Reshaping a minibinder against a MoaD/ThiS family protein

The binder covers a patch of strands and flanking loops on its target, a MoaD/ThiS family protein from Alphaproteobacteria. Aromatic and aliphatic side chains lie across this surface, with several arginines around them.

Target sequence: MPRIRFTSNLARHLAAPELTAEGGTVREALDDALADEALLRSYVLDEQGRLRRHVTIFLDGAMITDRRGLSDAVTRDTEIYVLQALSGG

Starting binder, 76 residues: EEEEEEDEEEMESAFRIITDNLNAMVEARKRAADDDDDDEGGLTAEKIERMQEILRKARNEGSKKLLGELAKLFFS

Backbone model:
């Protein structure tokens, strides 16, 4: 299953530093991983399911290519990094 | 062509996000150094300098790949 890691300000709401999810695309993996994390989901996605402007995603160190549809493919070995702009120090 | 303009906005947003995160790490280390010696474990001046160099190169080249390498260092 692909693994999803968040920067520390998002990860503070998690018991572990990463989530695992099911899915073959970024969208599927995020929807699955965040199904029980409504607050974290609201920080990452808007109400229409679009990635928020202050959030970016990398797959195995490569920036995603379809930010609007989140259709980039993921595999069991994919590490998904979710980063959000911090509000200062 | 319009896709390229959106890509540039996404690159600018990614640079801002990465820069904010790196600056926060730098500020956190400075606060720790004020209270303690520089022998704090997982975050070193060398790692910070390496990350800052990668950020400069990524900005200069507009490289999504270098940004990705930098992002991995936040989680390593």
């Amino acid at each position: 299953m692909p693994r999803i890691r968040f920067t520390s300000n998002l990860a503070r709401h998690l018991a572990a530093p990463e989530l695992t999810a099911e899915g073959g695309t970024v969208r599927e993996a995020l929807d699955d991983a965040l199904a029980d994390e409504a607050l974290l989901r609201s920080y990452v996605l808007d109400e229409q399911g679009r990635l928020r402007r202050h959030v970016t995603i990398f797959l195995d160190g490569a920036m995603i290519t379809d930010r609007r549809g989140l259709s980039d493919a993921v595999t069991r070995d994919t590490e998904i990094y979710v980063l959000q702009a911090l509000s200062g120090g | 062509e319009e896709e390229e303009e959106e890509d540039e906005e996404e690159m600018e947003s990614a640079f801002r996000i990465i820069t904010d995160n790196l600056n926060a790490m730098v500020e956190a280390r400075k606060r720790a150094a004020d209270d303690d010696d520089d022998d704090e474990g997982g975050l070193t001046a060398e790692k910070i300098e390496r990350m800052q160099e990668i950020l400069r190169k990524a900005r200069n080249e507009g490289s999504k790949k270098l940004l990705g390498e930098l992002a991995k260092l936040f989680f390593s």

Every structure and outcome here is computed, so the verdicts reflect predictions and not measured affinities.

The binder presents its first and third helices. On the first, Ile17 lies against the target's His54, Val55, Thr56, Leu83, Gln84 and Ala85, while Ser13 and Asn21 hydrogen-bond to the target's backbone at Arg53 and Gln84, respectively. On the third, Leu67 and Ala71 meet the target's Phe58, and Phe75 sits near the tip. All swaps are in the binder, and each mutant is built on the running best, initially the starting design.

The first mutant changes phenylalanine 75 to leucine. One would expect it to bind more weakly than the running best. Phe75 rests against the target's Arg5, Phe6, Thr7, Tyr81 and Leu83, and its backbone hydrogen-bonds to Arg5. With leucine, the complex cannot be modelled reliably. Leucine is hydrophobic too, but probably lacks the broad, flat face this site suits. Phe75 stays.

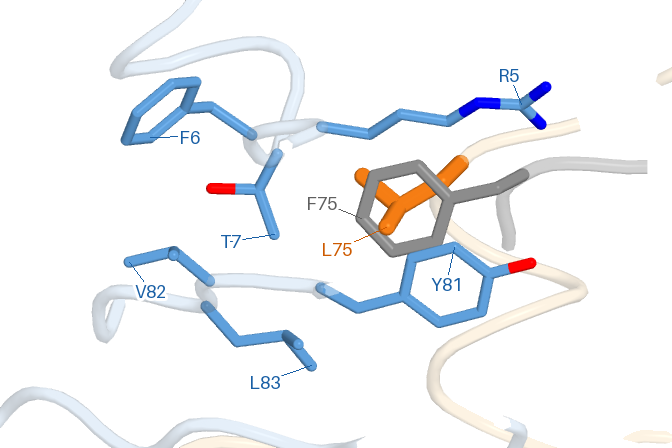
Phenylalanine 75 to leucine near the target's Arg5, Tyr81 and Leu83, with the old side chain gray, the new one orange and target residues blue. The close-ups each come from a single predicted structure, whose polar contacts are dashed; a bond that most other predictions lack is treated as absent in the text.

Aspartate 20 to tyrosine, with alanine 71 to valine, is predicted to favor complex formation. On the first helix, Asp20 only grazes the target's Ala85 and Leu86, whereas tyrosine settles against both. Val71 keeps alanine's contact with the target's Phe58 and also reaches Tyr81 and Leu83. Elsewhere, the binder's Lys72 gains the target's Asp60, and its Phe74 gains Thr7. Both swaps plausibly bury more nonpolar surface, though their shares cannot be separated. This becomes the running best.

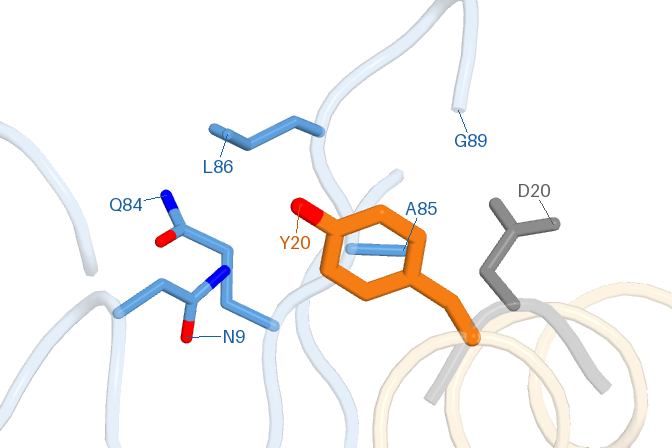
Aspartate 20 to tyrosine beside the target's Ala85 and Leu86.

The sequence containing glutamate 3 to phenylalanine and phenylalanine 75 to tyrosine binds more loosely in the prediction. Neither residue at position 3 holds onto the target. Tyr75 keeps the ring contacts and hydrogen-bonds to the target's Val82 backbone, but the backbone bond to Arg5 goes, as does the binder's Phe74 contact with Thr7. A new hydrogen bond may not repay what it displaces. Neither swap is kept.

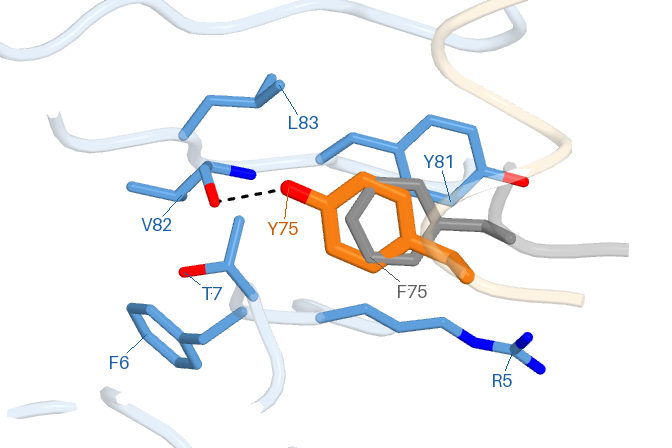
Phenylalanine 75 to tyrosine among the target's Arg5, Tyr81, Val82 and Leu83.

With valine 71 to methionine, computed affinity decreases. Methionine meets the same target residues, Phe58, Tyr81 and Leu83, but its neighbors suffer: the binder's Lys72 loses the target's Asp60 and Gly61, and its Phe75 loses Phe6. The longer side chain may prop the third helix away from the surface. Valine stays.

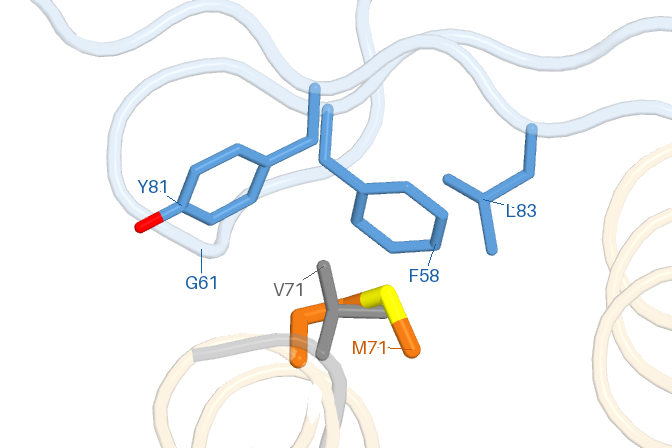
Valine 71 to methionine facing the target's Phe58, Tyr81 and Leu83.

Asparagine 21 to serine, paired with glutamate 69 to lysine, is a predicted regression. Asn21 touches and hydrogen-bonds to the target's Thr7, besides bonding to the Gln84 backbone. The shorter serine makes no lasting contact. Position 69, on the third helix, brushes the target's Gly61 with either charge, so the lost asparagine bonds are the likelier cause. Both swaps are dropped.

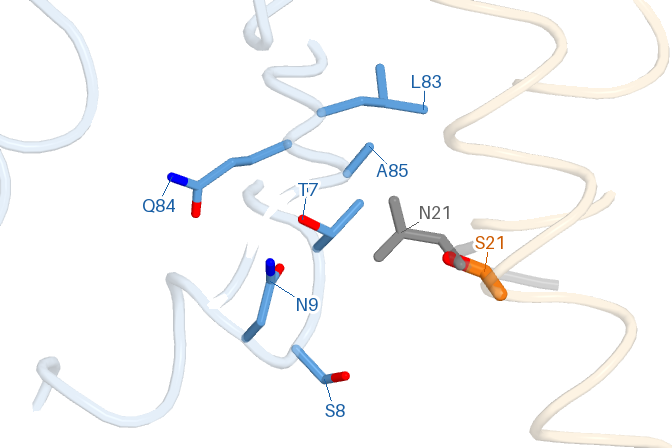
Asparagine 21 to serine near the target's Thr7 and Gln84.

By the model's reckoning, glutamate 2 to leucine gives about as good a binder as the running best. Neither side chain, at the start of the first helix, engages the target. The binder's Met11 picks up the target's Met63 without evident benefit, and the running best is unchanged.

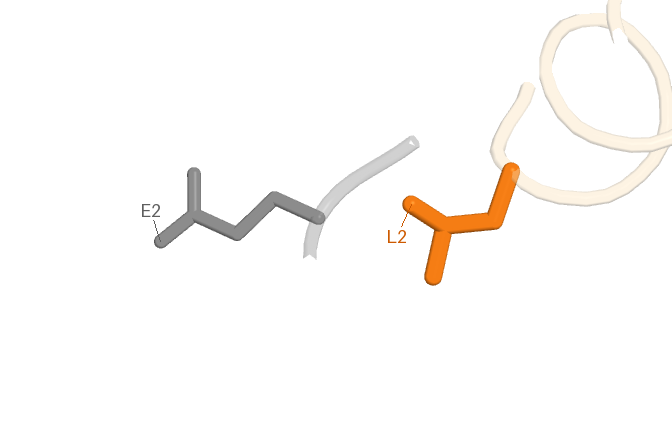
Glutamate 2 to leucine, with the old binder laid onto the new pose and no target residue close enough to draw.

The next mutant combines glutamate 2 to leucine, methionine 11 to leucine, isoleucine 18 to valine and lysine 72 to leucine. One would expect it to bind more tightly. Leu2 remains out of contact. Leu11 skims the target's Met63, which Met11 does not steadily reach in the running best. Val18 only brushes the target's Phe58 and Leu83, where Ile18 leans on Phe58. Leu72 keeps lysine's contacts with the target's Asp60 and Gly61 and adds Tyr81. Leucine against that ring is an attractive explanation, but is not tested alone. All four swaps carry forward.

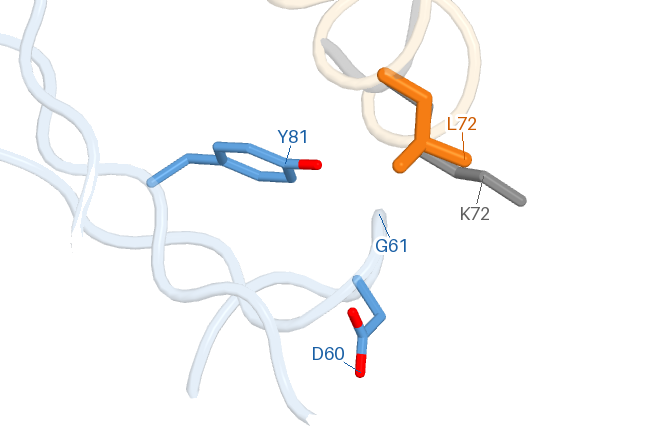
Lysine 72 to leucine beside the target's Asp60, Gly61 and Tyr81.

Together, alanine 14 to methionine, tyrosine 20 to arginine, leucine 67 to methionine and glutamate 69 to tryptophan are predicted to disfavor complex formation strongly. In the running best, Ala14 lies just within reach of the target's Thr56 and Met63, Tyr20 covers Ala85 and Leu86, Leu67 meets Phe58, and Glu69 skims Gly61. The mutant has no dependable docked arrangement, so crowding is only a guess and no single swap can be blamed. None is kept.

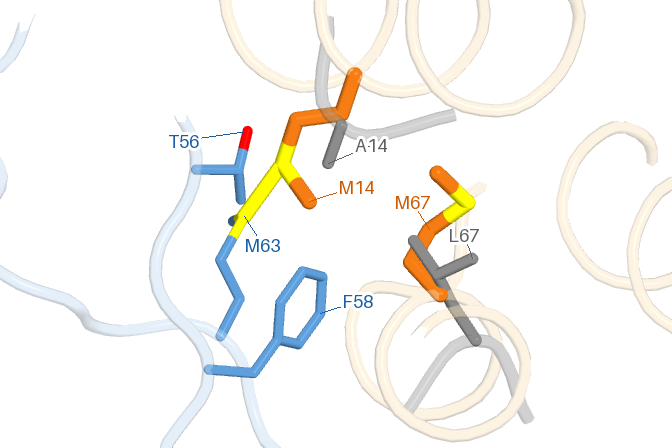
Alanine 14 to methionine and leucine 67 to methionine near the target's Thr56, Phe58 and Met63.

The sequence containing leucine 67 to lysine is expected to bind far more loosely. Leu67 lies against the target's Phe58, and with lysine the model finds no convincing placement for the binder. Pressing a charged group into this hydrophobic contact probably costs water interactions that the target cannot replace. Leucine stays.

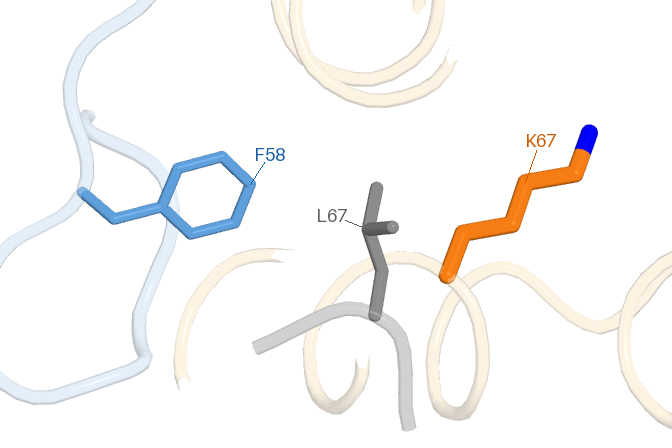
Leucine 67 to lysine by the target's Phe58, with the mutant laid onto the earlier design's pose.

With glutamate 1 to serine, predicted affinity increases. This residue sits at the binder's loose amino terminus and makes no stable target contact before or after, so the contacts do not explain the gain. The mutant becomes the running best.

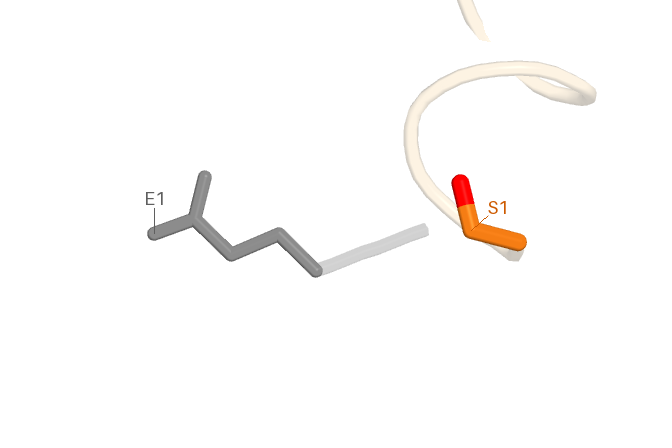
Glutamate 1 to serine, with the old binder laid onto the new pose and no target residue near enough to show.

Isoleucine 17 to glycine, with tyrosine 20 to histidine, is a large predicted regression. Ile17 bridges the target's His54 to Thr56 stretch and its Leu83 to Ala85 stretch, while glycine merely skims Gln84 and Ala85. His20 keeps the target's Ala85 but lets go of Leu86. The binder's Ala14 settles onto the target's Thr56, yet the pair of swaps likely leaves a hollow interface, and glycine also tends to destabilize helices. Both are discarded.

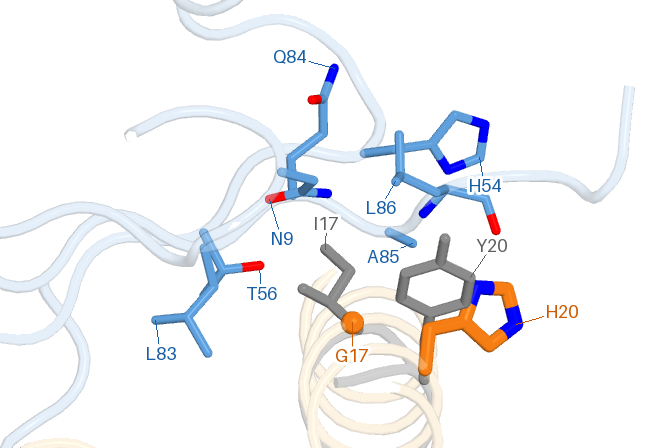
Isoleucine 17 to glycine and tyrosine 20 to histidine near the target's His54, Thr56, Ala85 and Leu86.

By the model's reckoning, alanine 14 to glutamate plus phenylalanine 74 to leucine makes a weaker binder. Where alanine hardly reaches the target's Thr56 and Met63, Glu14 contacts both, hydrogen-bonds to Thr56 and forms a salt bridge with Arg67. Leu74 gives up phenylalanine's contact with the target's Thr7 and only grazes Leu83. This mutant cannot tell us which swap is responsible, and neither is kept.

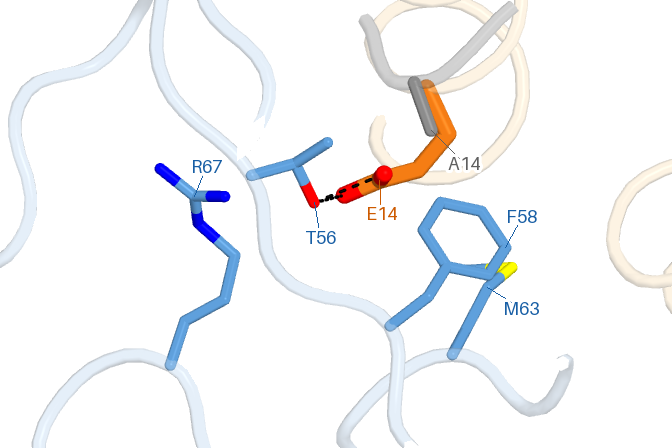
Alanine 14 to glutamate among the target's Thr56, Phe58, Met63 and Arg67.

Now alanine 14 to glutamate is made alone. One would expect this mutant also to bind more weakly than the running best. The hydrogen bond to the target's Thr56 and salt bridge to Arg67 reappear, and the binder's Val18 gains the target's Phe58. The contacts look richer, but partly burying a carboxylate may cost more than they return. Alanine stays.

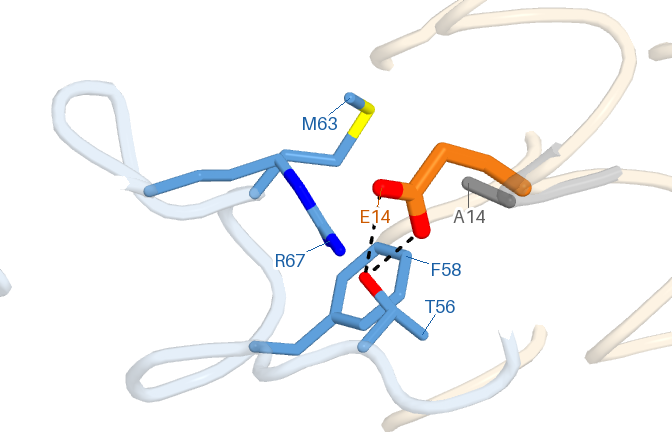
Alanine 14 to glutamate as a single swap, near the target's Thr56, Met63 and Arg67.

Valine 18 to glutamate, glutamate 69 to arginine, valine 71 to alanine and phenylalanine 75 to tyrosine together strongly disfavor the modelled complex. No trustworthy arrangement emerges, so only the old contacts can guide us. Glu18 would put charge near the target's Phe58 and Leu83, Ala71 would thin the packing there, and Tyr75 would add a hydroxyl to the ring site by Tyr81. Position 69 only skims the target's Gly61 beforehand. The losses may compound, and all four swaps are dropped.

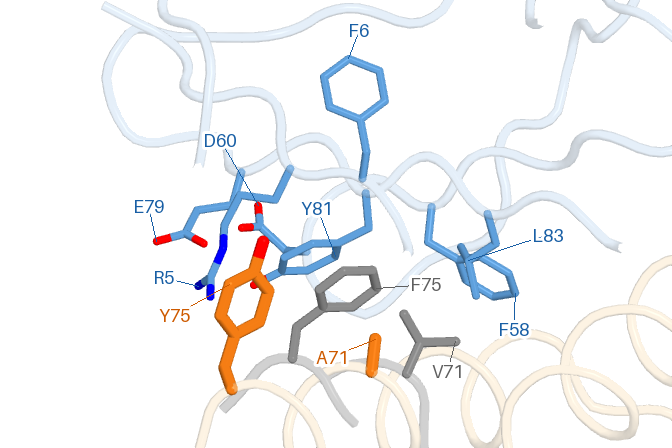
Phenylalanine 75 to tyrosine and valine 71 to alanine near the target's Arg5, Phe58, Tyr81 and Leu83, with the mutant laid onto the earlier design's pose.

The sequence containing phenylalanine 75 to aspartate is predicted to bind more loosely. Asp75 still touches the target's Arg5 and Tyr81 and forms a salt bridge with Arg5, but abandons Phe6, Thr7 and Leu83 and approaches the like-charged Glu79. Nearby, the binder's Leu72 loses the target's Tyr81. An ion pair seems a poor substitute for the ring's packing, and Phe75 stays.

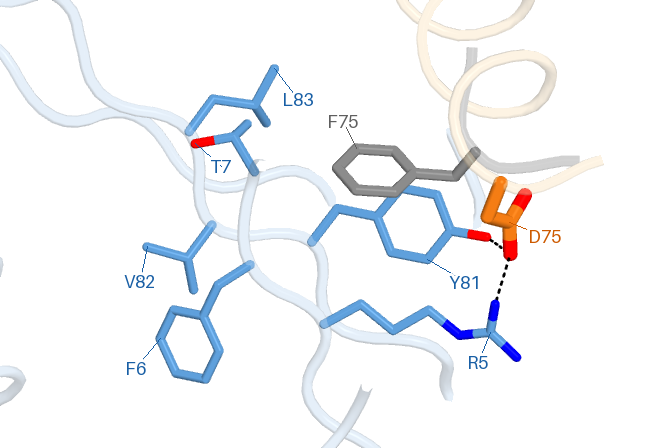
Phenylalanine 75 to aspartate near the target's Arg5, Thr7, Tyr81 and Leu83.

With tyrosine 20 to arginine and lysine 65 to glutamate, computed affinity falls. Arg20 leaves the target's Ala85 and Leu86 to touch the terminal Gly89 and hydrogen-bond to its backbone. Position 65, on the third helix, stays clear of the target either way. Trading nonpolar contact for a bond to a probably mobile tail may explain the loss. Neither swap is retained.

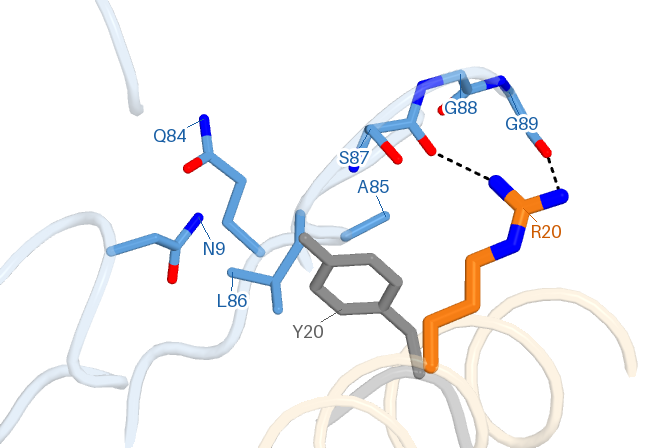
Tyrosine 20 to arginine along the target's Ala85, Leu86 and Gly89.

Combining alanine 14 to methionine, tyrosine 20 to glutamate and phenylalanine 75 to methionine gives a large predicted regression. Met14 firms up the contact with the target's Met63. Glu20 loses the target's Ala85, though it hydrogen-bonds to Ser87 and the Leu86 backbone. Met75 keeps the target's Arg5 and Tyr81 and reaches Glu79, but loses Phe6, Thr7 and Leu83. Removing both aromatic rings plausibly outweighs the new contacts, and the running best stands.

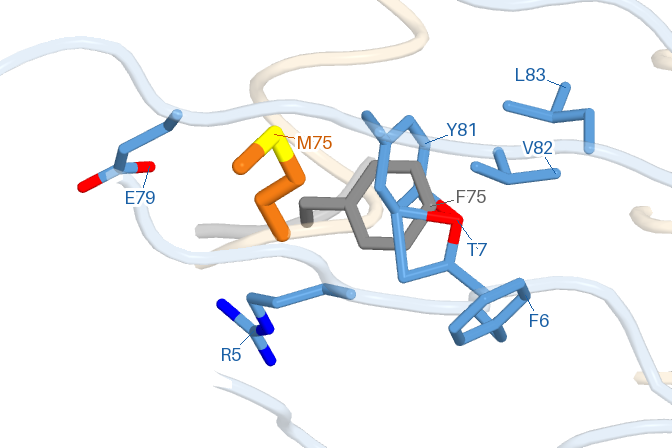
Phenylalanine 75 to methionine near the target's Arg5, Glu79, Tyr81 and Leu83.

Another mutant carries glutamate 10 to aspartate, asparagine 21 to histidine, leucine 67 to phenylalanine and leucine 72 to proline. By the model's reckoning, it is a far weaker binder. The shorter Asp10 loosens its hold on the target's Arg67. His21 preserves asparagine's contacts and adds the target's Leu83, and Phe67 still meets Phe58. Pro72 loses the target's Asp60, while the binder's Phe74 and Phe75 lose Thr7 and Leu83, respectively. Proline distorting the third helix would fit, though it is not isolated. None carries forward.

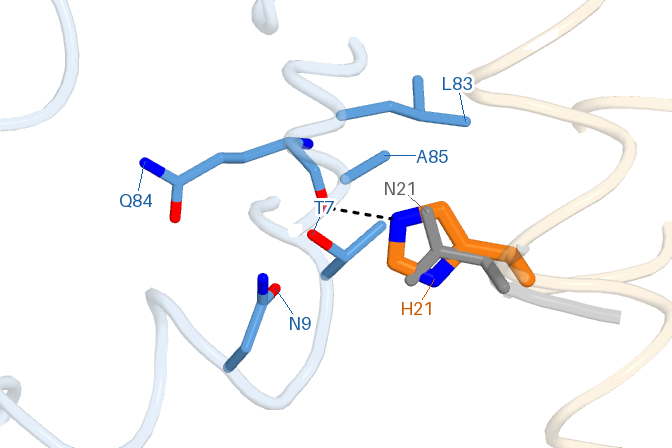
Asparagine 21 to histidine near the target's Thr7, Leu83 and Gln84.

With aspartate 7 to alanine, glutamate 10 to asparagine and alanine 32 to lysine, one would expect tighter binding. All lie on the first helix. Positions 7 and 32 have no lasting target contact in either form, and Asn10 rests against the target's Arg67 as glutamate does. The swaps make an acidic binder less negative, but the contacts offer no explanation for the gain. All three are kept.

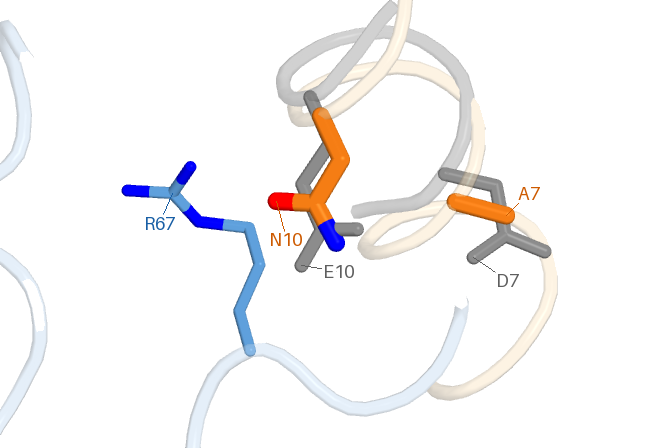
Glutamate 10 to asparagine and aspartate 7 to alanine, with the target's Arg67.

That mutant is the overall best, with a confidently modelled interface and far better predicted binding than the start. It carries the swaps to Ser1, Leu2, Ala7, Asn10, Leu11, Val18, Tyr20, Lys32, Val71 and Leu72.

Final binder: SLEEEEAEENLESAFRIVTYNLNAMVEARKRKADDDDDDEGGLTAEKIERMQEILRKARNEGSKKLLGELVLLFFS

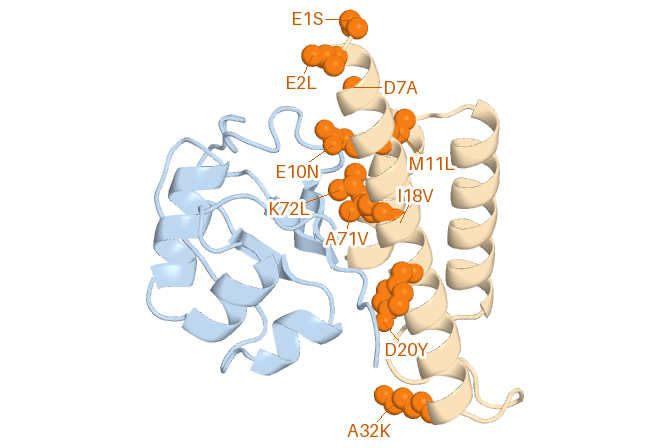
The whole final complex, with the target pale blue, the binder pale orange and side chains that differ from the start as orange spheres.

The predictions favor a binder that covers the target's Phe58, Tyr81 and Leu83 with well-fitted nonpolar side chains. On the third helix, that means leucine at 67, compact valine at 71 and phenylalanine at 75, whose ring also spans the target's Arg5 to Thr7. Single swaps support each of these choices. Leu72 and Phe74 extend the patch, though their evidence comes from combined swaps.

On the first helix, the favored design has branched, hydrophobic Ile17 between the target's strands, aromatic Tyr20 over the target's Ala85 and Leu86, and Asn21 bonding to the target's Gln84 backbone, again judged from combined swaps. Small, uncharged alanine is preferred to glutamate at 14. Around the rim, the binder's Ser13 bonds to the target's Arg53 backbone and its Glu6 pairs with Arg68, both untested.

The predictions argue against charge at binder positions 14, 67 and 75, extra length at 71, and probably glycine at 17 or proline at 72. Above all, they favor keeping close nonpolar packing over trading it for a new hydrogen bond or salt bridge.